Antibody Fv variants against a DUF2007 domain-containing protein

The binder covered a helical face of its target, a DUF2007 domain-containing protein from Bacteroidota, along with the acidic stretch that ends the sequence shown. All structures and outcomes here were computed, and none was measured in an experiment.

Target sequence: MKEDWVKVFESREILKTKLVEDALKQQGVESHILERPDSAIPSLGAATLYAPQDKAQKALEIIRTIDFSAVEED

Starting Fv: VH: QVQLVQSGAEVKKPGASVKVSCKASGYIMNSDVFHWVRQAPGQGLEWMGRILLLGADTKYAPRLQDRVTMTRDTSTSTVYMELSSLRSEDTAVYYCARHDPVTPDFYWGQGTTVTVSS VL: DVVMTQSPLSLPVTLGQPASISCKSSQSVVYTNGINILHWFQQRPGQSPRRLIYKASNRDSGVPDRFSGSGSGTDFTLKISRVEAEDVGVYYCMQNVNARATFGQGTRLEIK

Numbering ran sequentially along each chain rather than by an antibody scheme. Binder residues are labelled heavy or light, and all others belong to the target. Each mutant was built on and compared with the working design, the best one up to that point.

1. Heavy L54D, in CDR-H2, came out behind in the prediction. The leucine had rested against target L15 and K18, whereas the aspartate could not be placed with confidence. A short, charged side chain probably suited that hydrocarbon surface poorly, and leucine stayed.

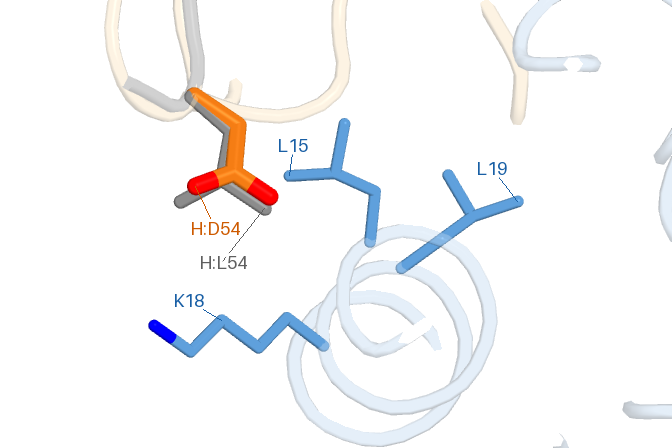
Heavy L54D laid onto the earlier pose, with the old side chain gray, the new one orange, and target L15, K18 and L19 blue. The close-ups each come from a single predicted structure, whose polar contacts are dashed; the text follows the consensus of the predictions, so the two can differ.

2. Heavy P101L, in CDR-H3, was predicted to be helpful and entered the working design. Leucine kept proline's contact and backbone hydrogen bond with target D67 and also reached L19, plausibly burying more nonpolar surface. Elsewhere, heavy N30 and S31 gained hydrogen bonds to target D22 and Q26, while heavy R50 and light Y31 lost theirs to target E72 and K16.

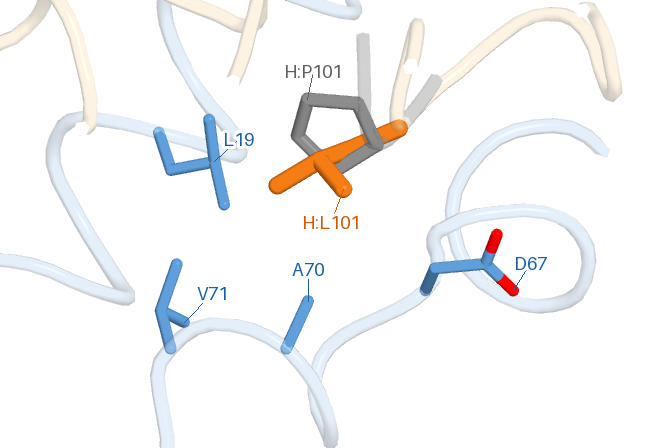
Heavy P101L with target L19, D67, A70 and V71.

3. For heavy N30Y, in CDR-H1, the predicted effect was negative. Tyrosine still touched target D22 but lacked asparagine's hydrogen bond to it. A new bond from light K55 to the target T65 backbone apparently did not compensate.

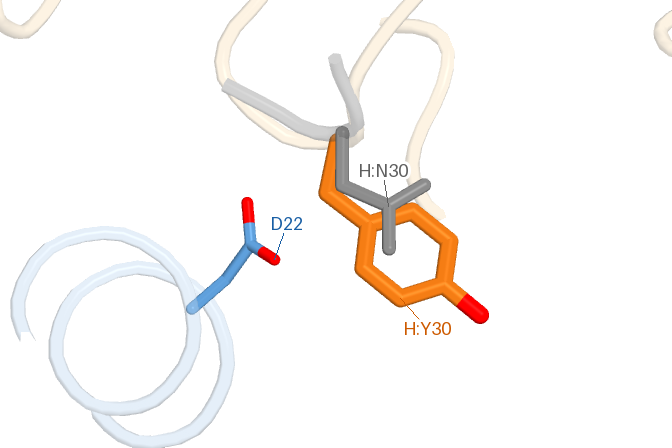
Heavy N30Y beside target D22.

4. With heavy P104S, in CDR-H3, the mutant was expected to be a far stronger binder, and it became the working design. Proline had made no consistent target contact, while serine hydrogen-bonded to D67. Giving that carboxylate a small donor was the likely benefit. Heavy H99 also settled against target D67, light N98 met target E72, and light Y31 regained its bond to target K16.

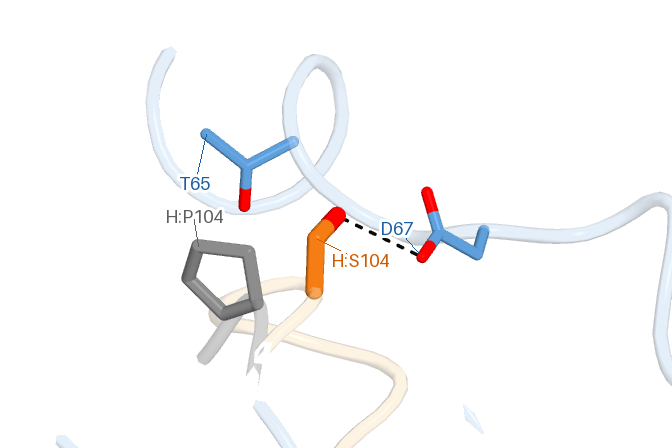
Heavy P104S with target T65 and D67.

5. Heavy H99R, in CDR-H3, came out far behind in the prediction. Histidine had lain against target D67 and hydrogen-bonded to it. Arginine formed a salt bridge instead, but heavy L101 lost its packing there, heavy L52 left target L15, and heavy N30 lost its bond to target D22. The longer side chain seemed to unsettle the surrounding fit despite its complementary charge.

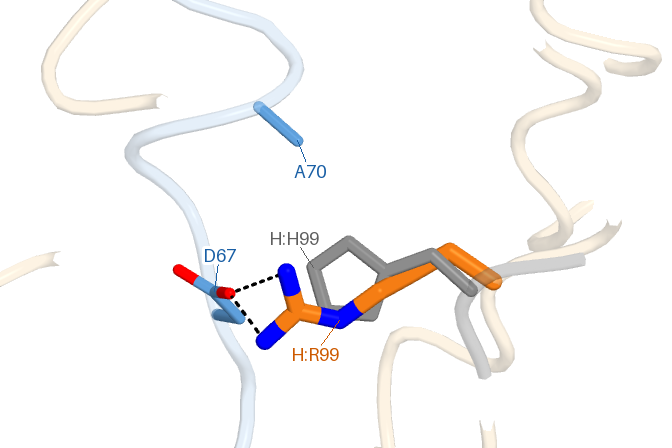
Heavy H99R with target D67 and A70.

6. Heavy V102Y, in CDR-H3, was predicted to be harmless but no real help, so valine stayed. Tyrosine spread along the target helix, hydrogen-bonding to D22 and the backbones of L19 and A23. Valine's backbone bond to target T65 disappeared, as did the bond from heavy S31 to target Q26, so gains and losses may have cancelled.

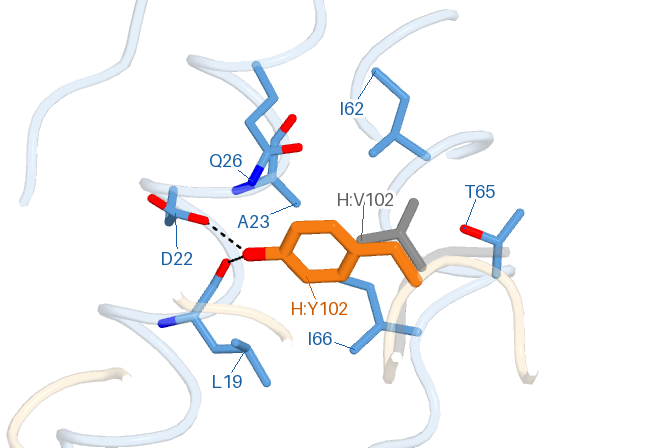
Heavy V102Y with target L19, D22, A23, Q26, T65 and I66.

7. The predicted effect of light A99N, in CDR-L3, was strongly negative. Alanine had touched target V71 and bonded backbone to backbone with E72. Asparagine bonded to the target backbone at A70 and E72, but heavy H99 and S104 lost their hydrogen bonds to target D67. Accommodating the larger residue may have shifted this whole target segment.

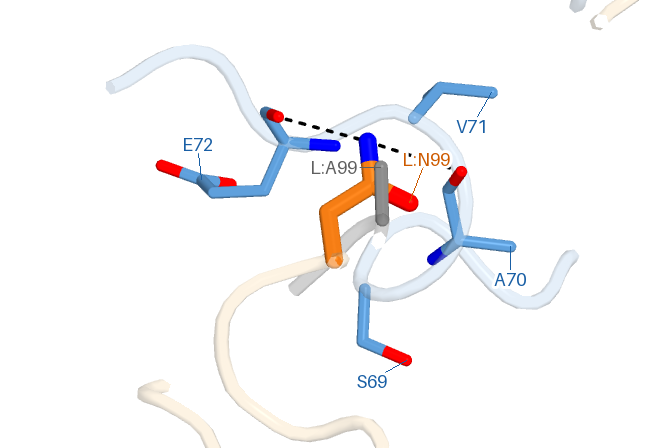
Light A99N with target S69, A70, V71 and E72.

8. Heavy K59S, in CDR-H2, was expected to give a weaker binder. Lysine had formed a salt bridge with target E73, and serine, short and neutral, found no lasting partner. Losing that charge pair probably outweighed a new hydrogen bond from light N98 to target D74.

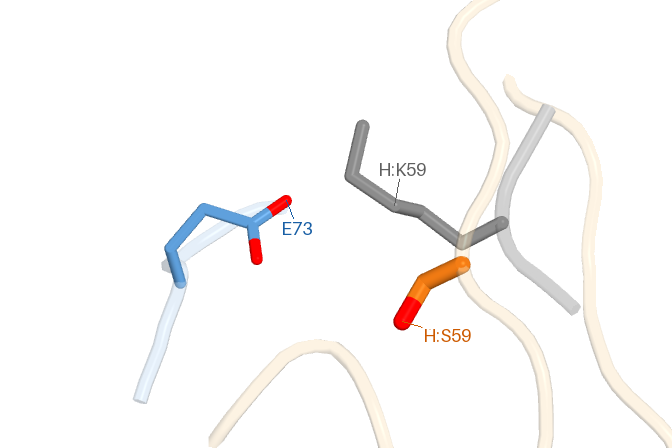
Heavy K59S with target E73.

9. Light N96H, in CDR-L3, was predicted to be very harmful. Asparagine had bonded to target S69 through its backbone, whereas histidine used its side chain and also pressed against A70. Target D67 lost its hydrogen bond with heavy S104 and its salt bridge with light K55, suggesting that the ring disturbed the neighbouring polar network.

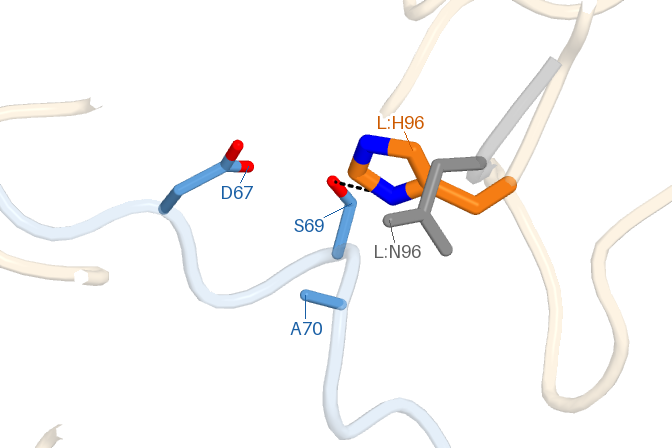
Light N96H with target D67, S69 and A70.

10. The heavy H99L mutant fell far behind in the prediction. Leucine could not replace histidine's hydrogen bond to target D67 and only grazed A70. Heavy S104 and light K55 also let go of target D67. Taken with the arginine result, this implied that the position needed both polarity and a suitable shape.

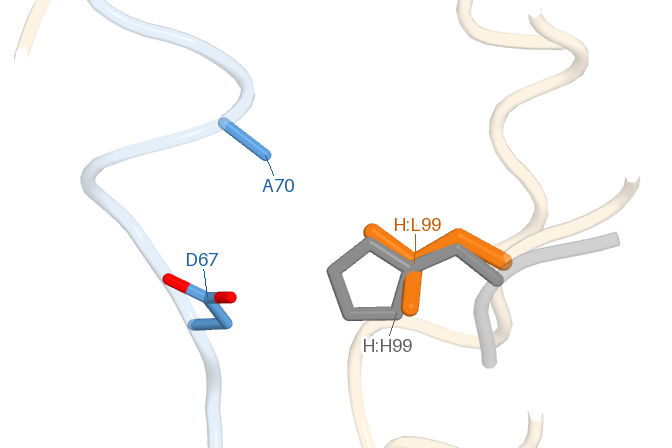
Heavy H99L with target D67 and A70.

11. Heavy S31T, in CDR-H1, came out ahead in the prediction and was carried forward. Threonine preserved serine's hydrogen bond to target Q26 while nestling among L19, D22, A23 and Q26. Its extra methyl group probably filled space against the helix, enough to offset the loss of the bond from light Y31 to target K16.

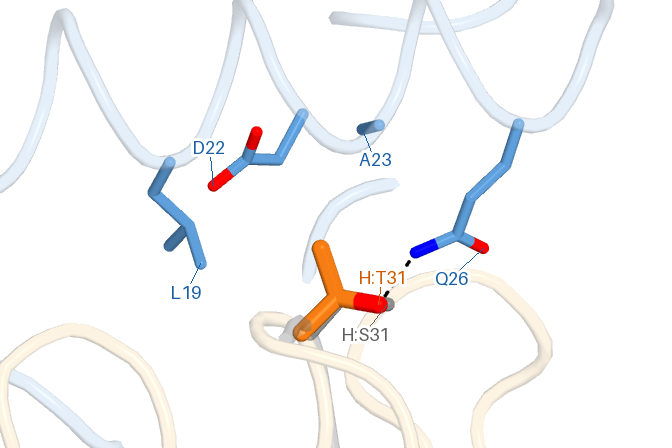
Heavy S31T with target L19, D22, A23 and Q26.

12. Light K55Y, in CDR-L2, had a negative predicted effect. Lysine's salt bridge with target D67 gave way to a hydrogen bond and close contact from tyrosine. Heavy H99, L101 and S104 all lost their hydrogen bonds to that aspartate, so the neutral ring may have displaced its other partners as well as removing a countercharge.

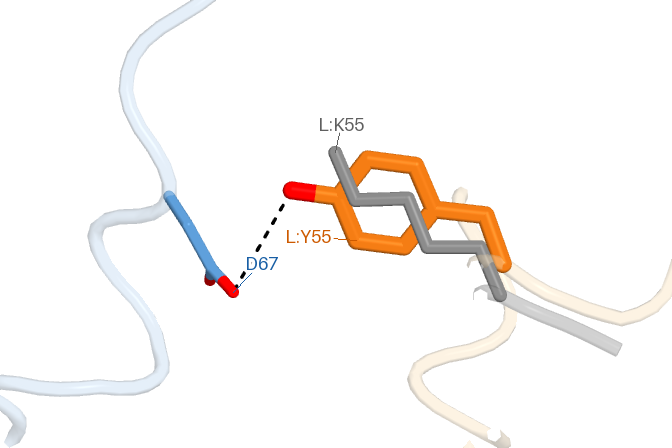
Light K55Y beside target D67.

13. With light R100Q, in CDR-L3, a much weaker binder was expected. Arginine had lain alongside target D74 in a salt bridge, while glutamine held no stable contact. Heavy R50 picked up interactions with target V71, but these seemed a poor exchange for the grip on the acidic end.

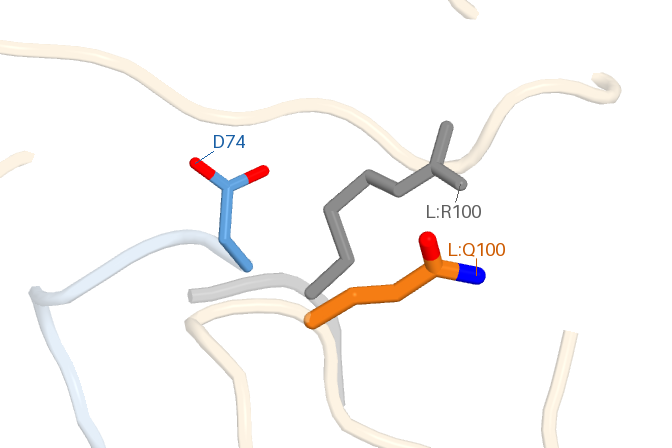
Light R100Q with target D74.

14. Light R100K was predicted to be harmful. Lysine retained the positive charge yet did not maintain arginine's contact or salt bridge with target D74. The setback was smaller than with glutamine, suggesting that charge helped but that arginine's reach and broad guanidinium group mattered too.

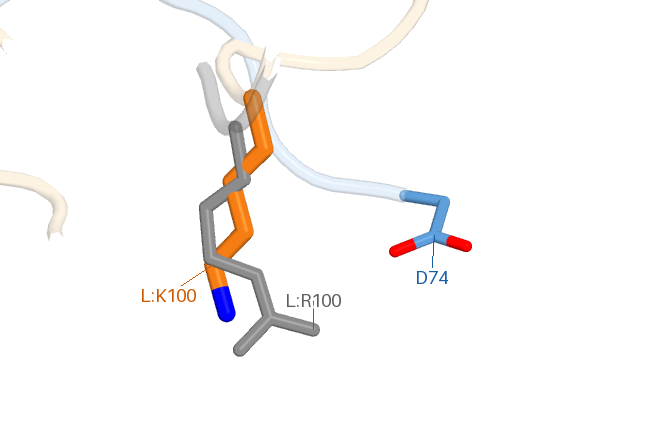
Light R100K with target D74.

15. Light N98R, in CDR-L3, came out about level in the prediction and was not kept. Asparagine had touched target E72 and D74, and arginine extended that contact to E73. No salt bridge formed, which may explain why adding positive charge beside these acids brought no clear gain.

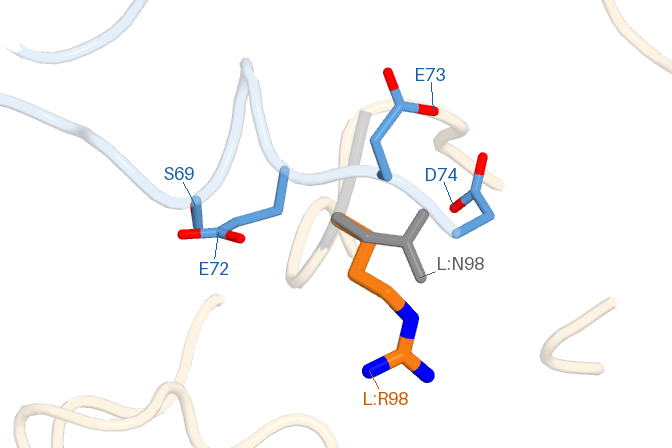
Light N98R with target S69, E72, E73 and D74.

16. For light N98K, the predicted effect was roughly neutral, and asparagine stayed. Lysine leaned on target E72 and D74 just as asparagine had, again without a salt bridge. The position appeared to tolerate different polar side chains.

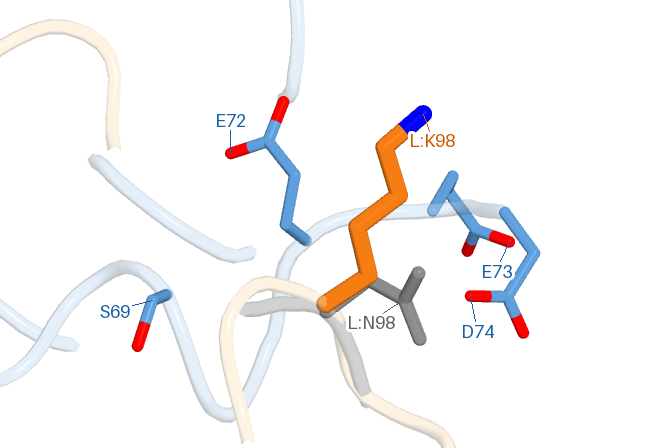
Light N98K with target S69, E72, E73 and D74.

17. Light N96F came out behind in the prediction. Phenylalanine kept the backbone hydrogen bond to target S69 and added contact with A70. However, heavy K59 lost its salt bridge to target E73, and heavy L52 and H99 loosened from target V71 and D67. As with histidine, a ring here seemed to cost interactions elsewhere.

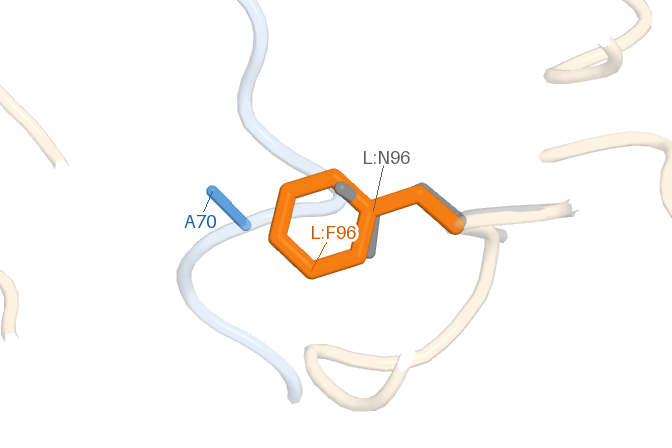
Light N96F beside target A70.

The best design overall carried the heavy mutations S31T, P101L and P104S. It came out far ahead of the start in the prediction, with a confidently modelled interface.

Final Fv: VH: QVQLVQSGAEVKKPGASVKVSCKASGYIMNTDVFHWVRQAPGQGLEWMGRILLLGADTKYAPRLQDRVTMTRDTSTSTVYMELSSLRSEDTAVYYCARHDLVTSDFYWGQGTTVTVSS VL: DVVMTQSPLSLPVTLGQPASISCKSSQSVVYTNGINILHWFQQRPGQSPRRLIYKASNRDSGVPDRFSGSGSGTDFTLKISRVEAEDVGVYYCMQNVNARATFGQGTRLEIK

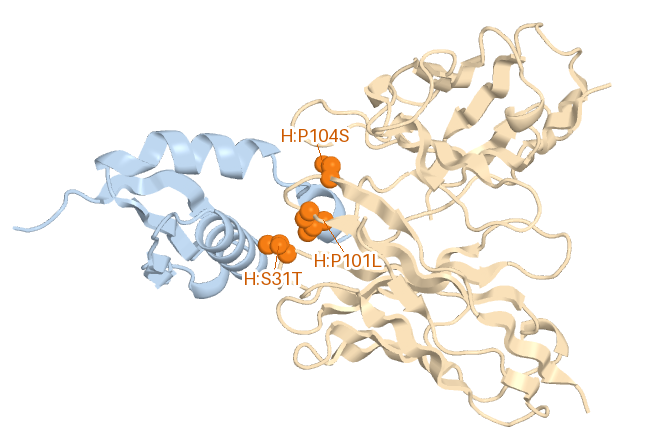
The whole final complex, with the target pale blue, the binder pale orange, and side chains that differ from the start as orange spheres.

Against this target, the predictions favored a closely fitted polar network around D67: histidine at heavy 99, serine at heavy 104, lysine at light 55 and the backbone of heavy 101. Along the target helix, they favored leucines at heavy 54 and 101 for the nonpolar surface of target L15 and L19, with compact hydrogen-bonding residues, heavy N30 and T31, facing target D22 and Q26. At the acidic end, target E73 was better served by lysine at heavy 59, and target D74 by arginine at light 100, than by the alternatives tried.

Heavy 102 and light 98 accepted larger residues without clear benefit. The changes to avoid, according to the predictions, were an acid at heavy 54, rings at heavy 30 or light 55 and 96, extra bulk at light 99, and loss of the salt bridges. Above all, new local contacts did not pay when they came at the expense of the network around target D67.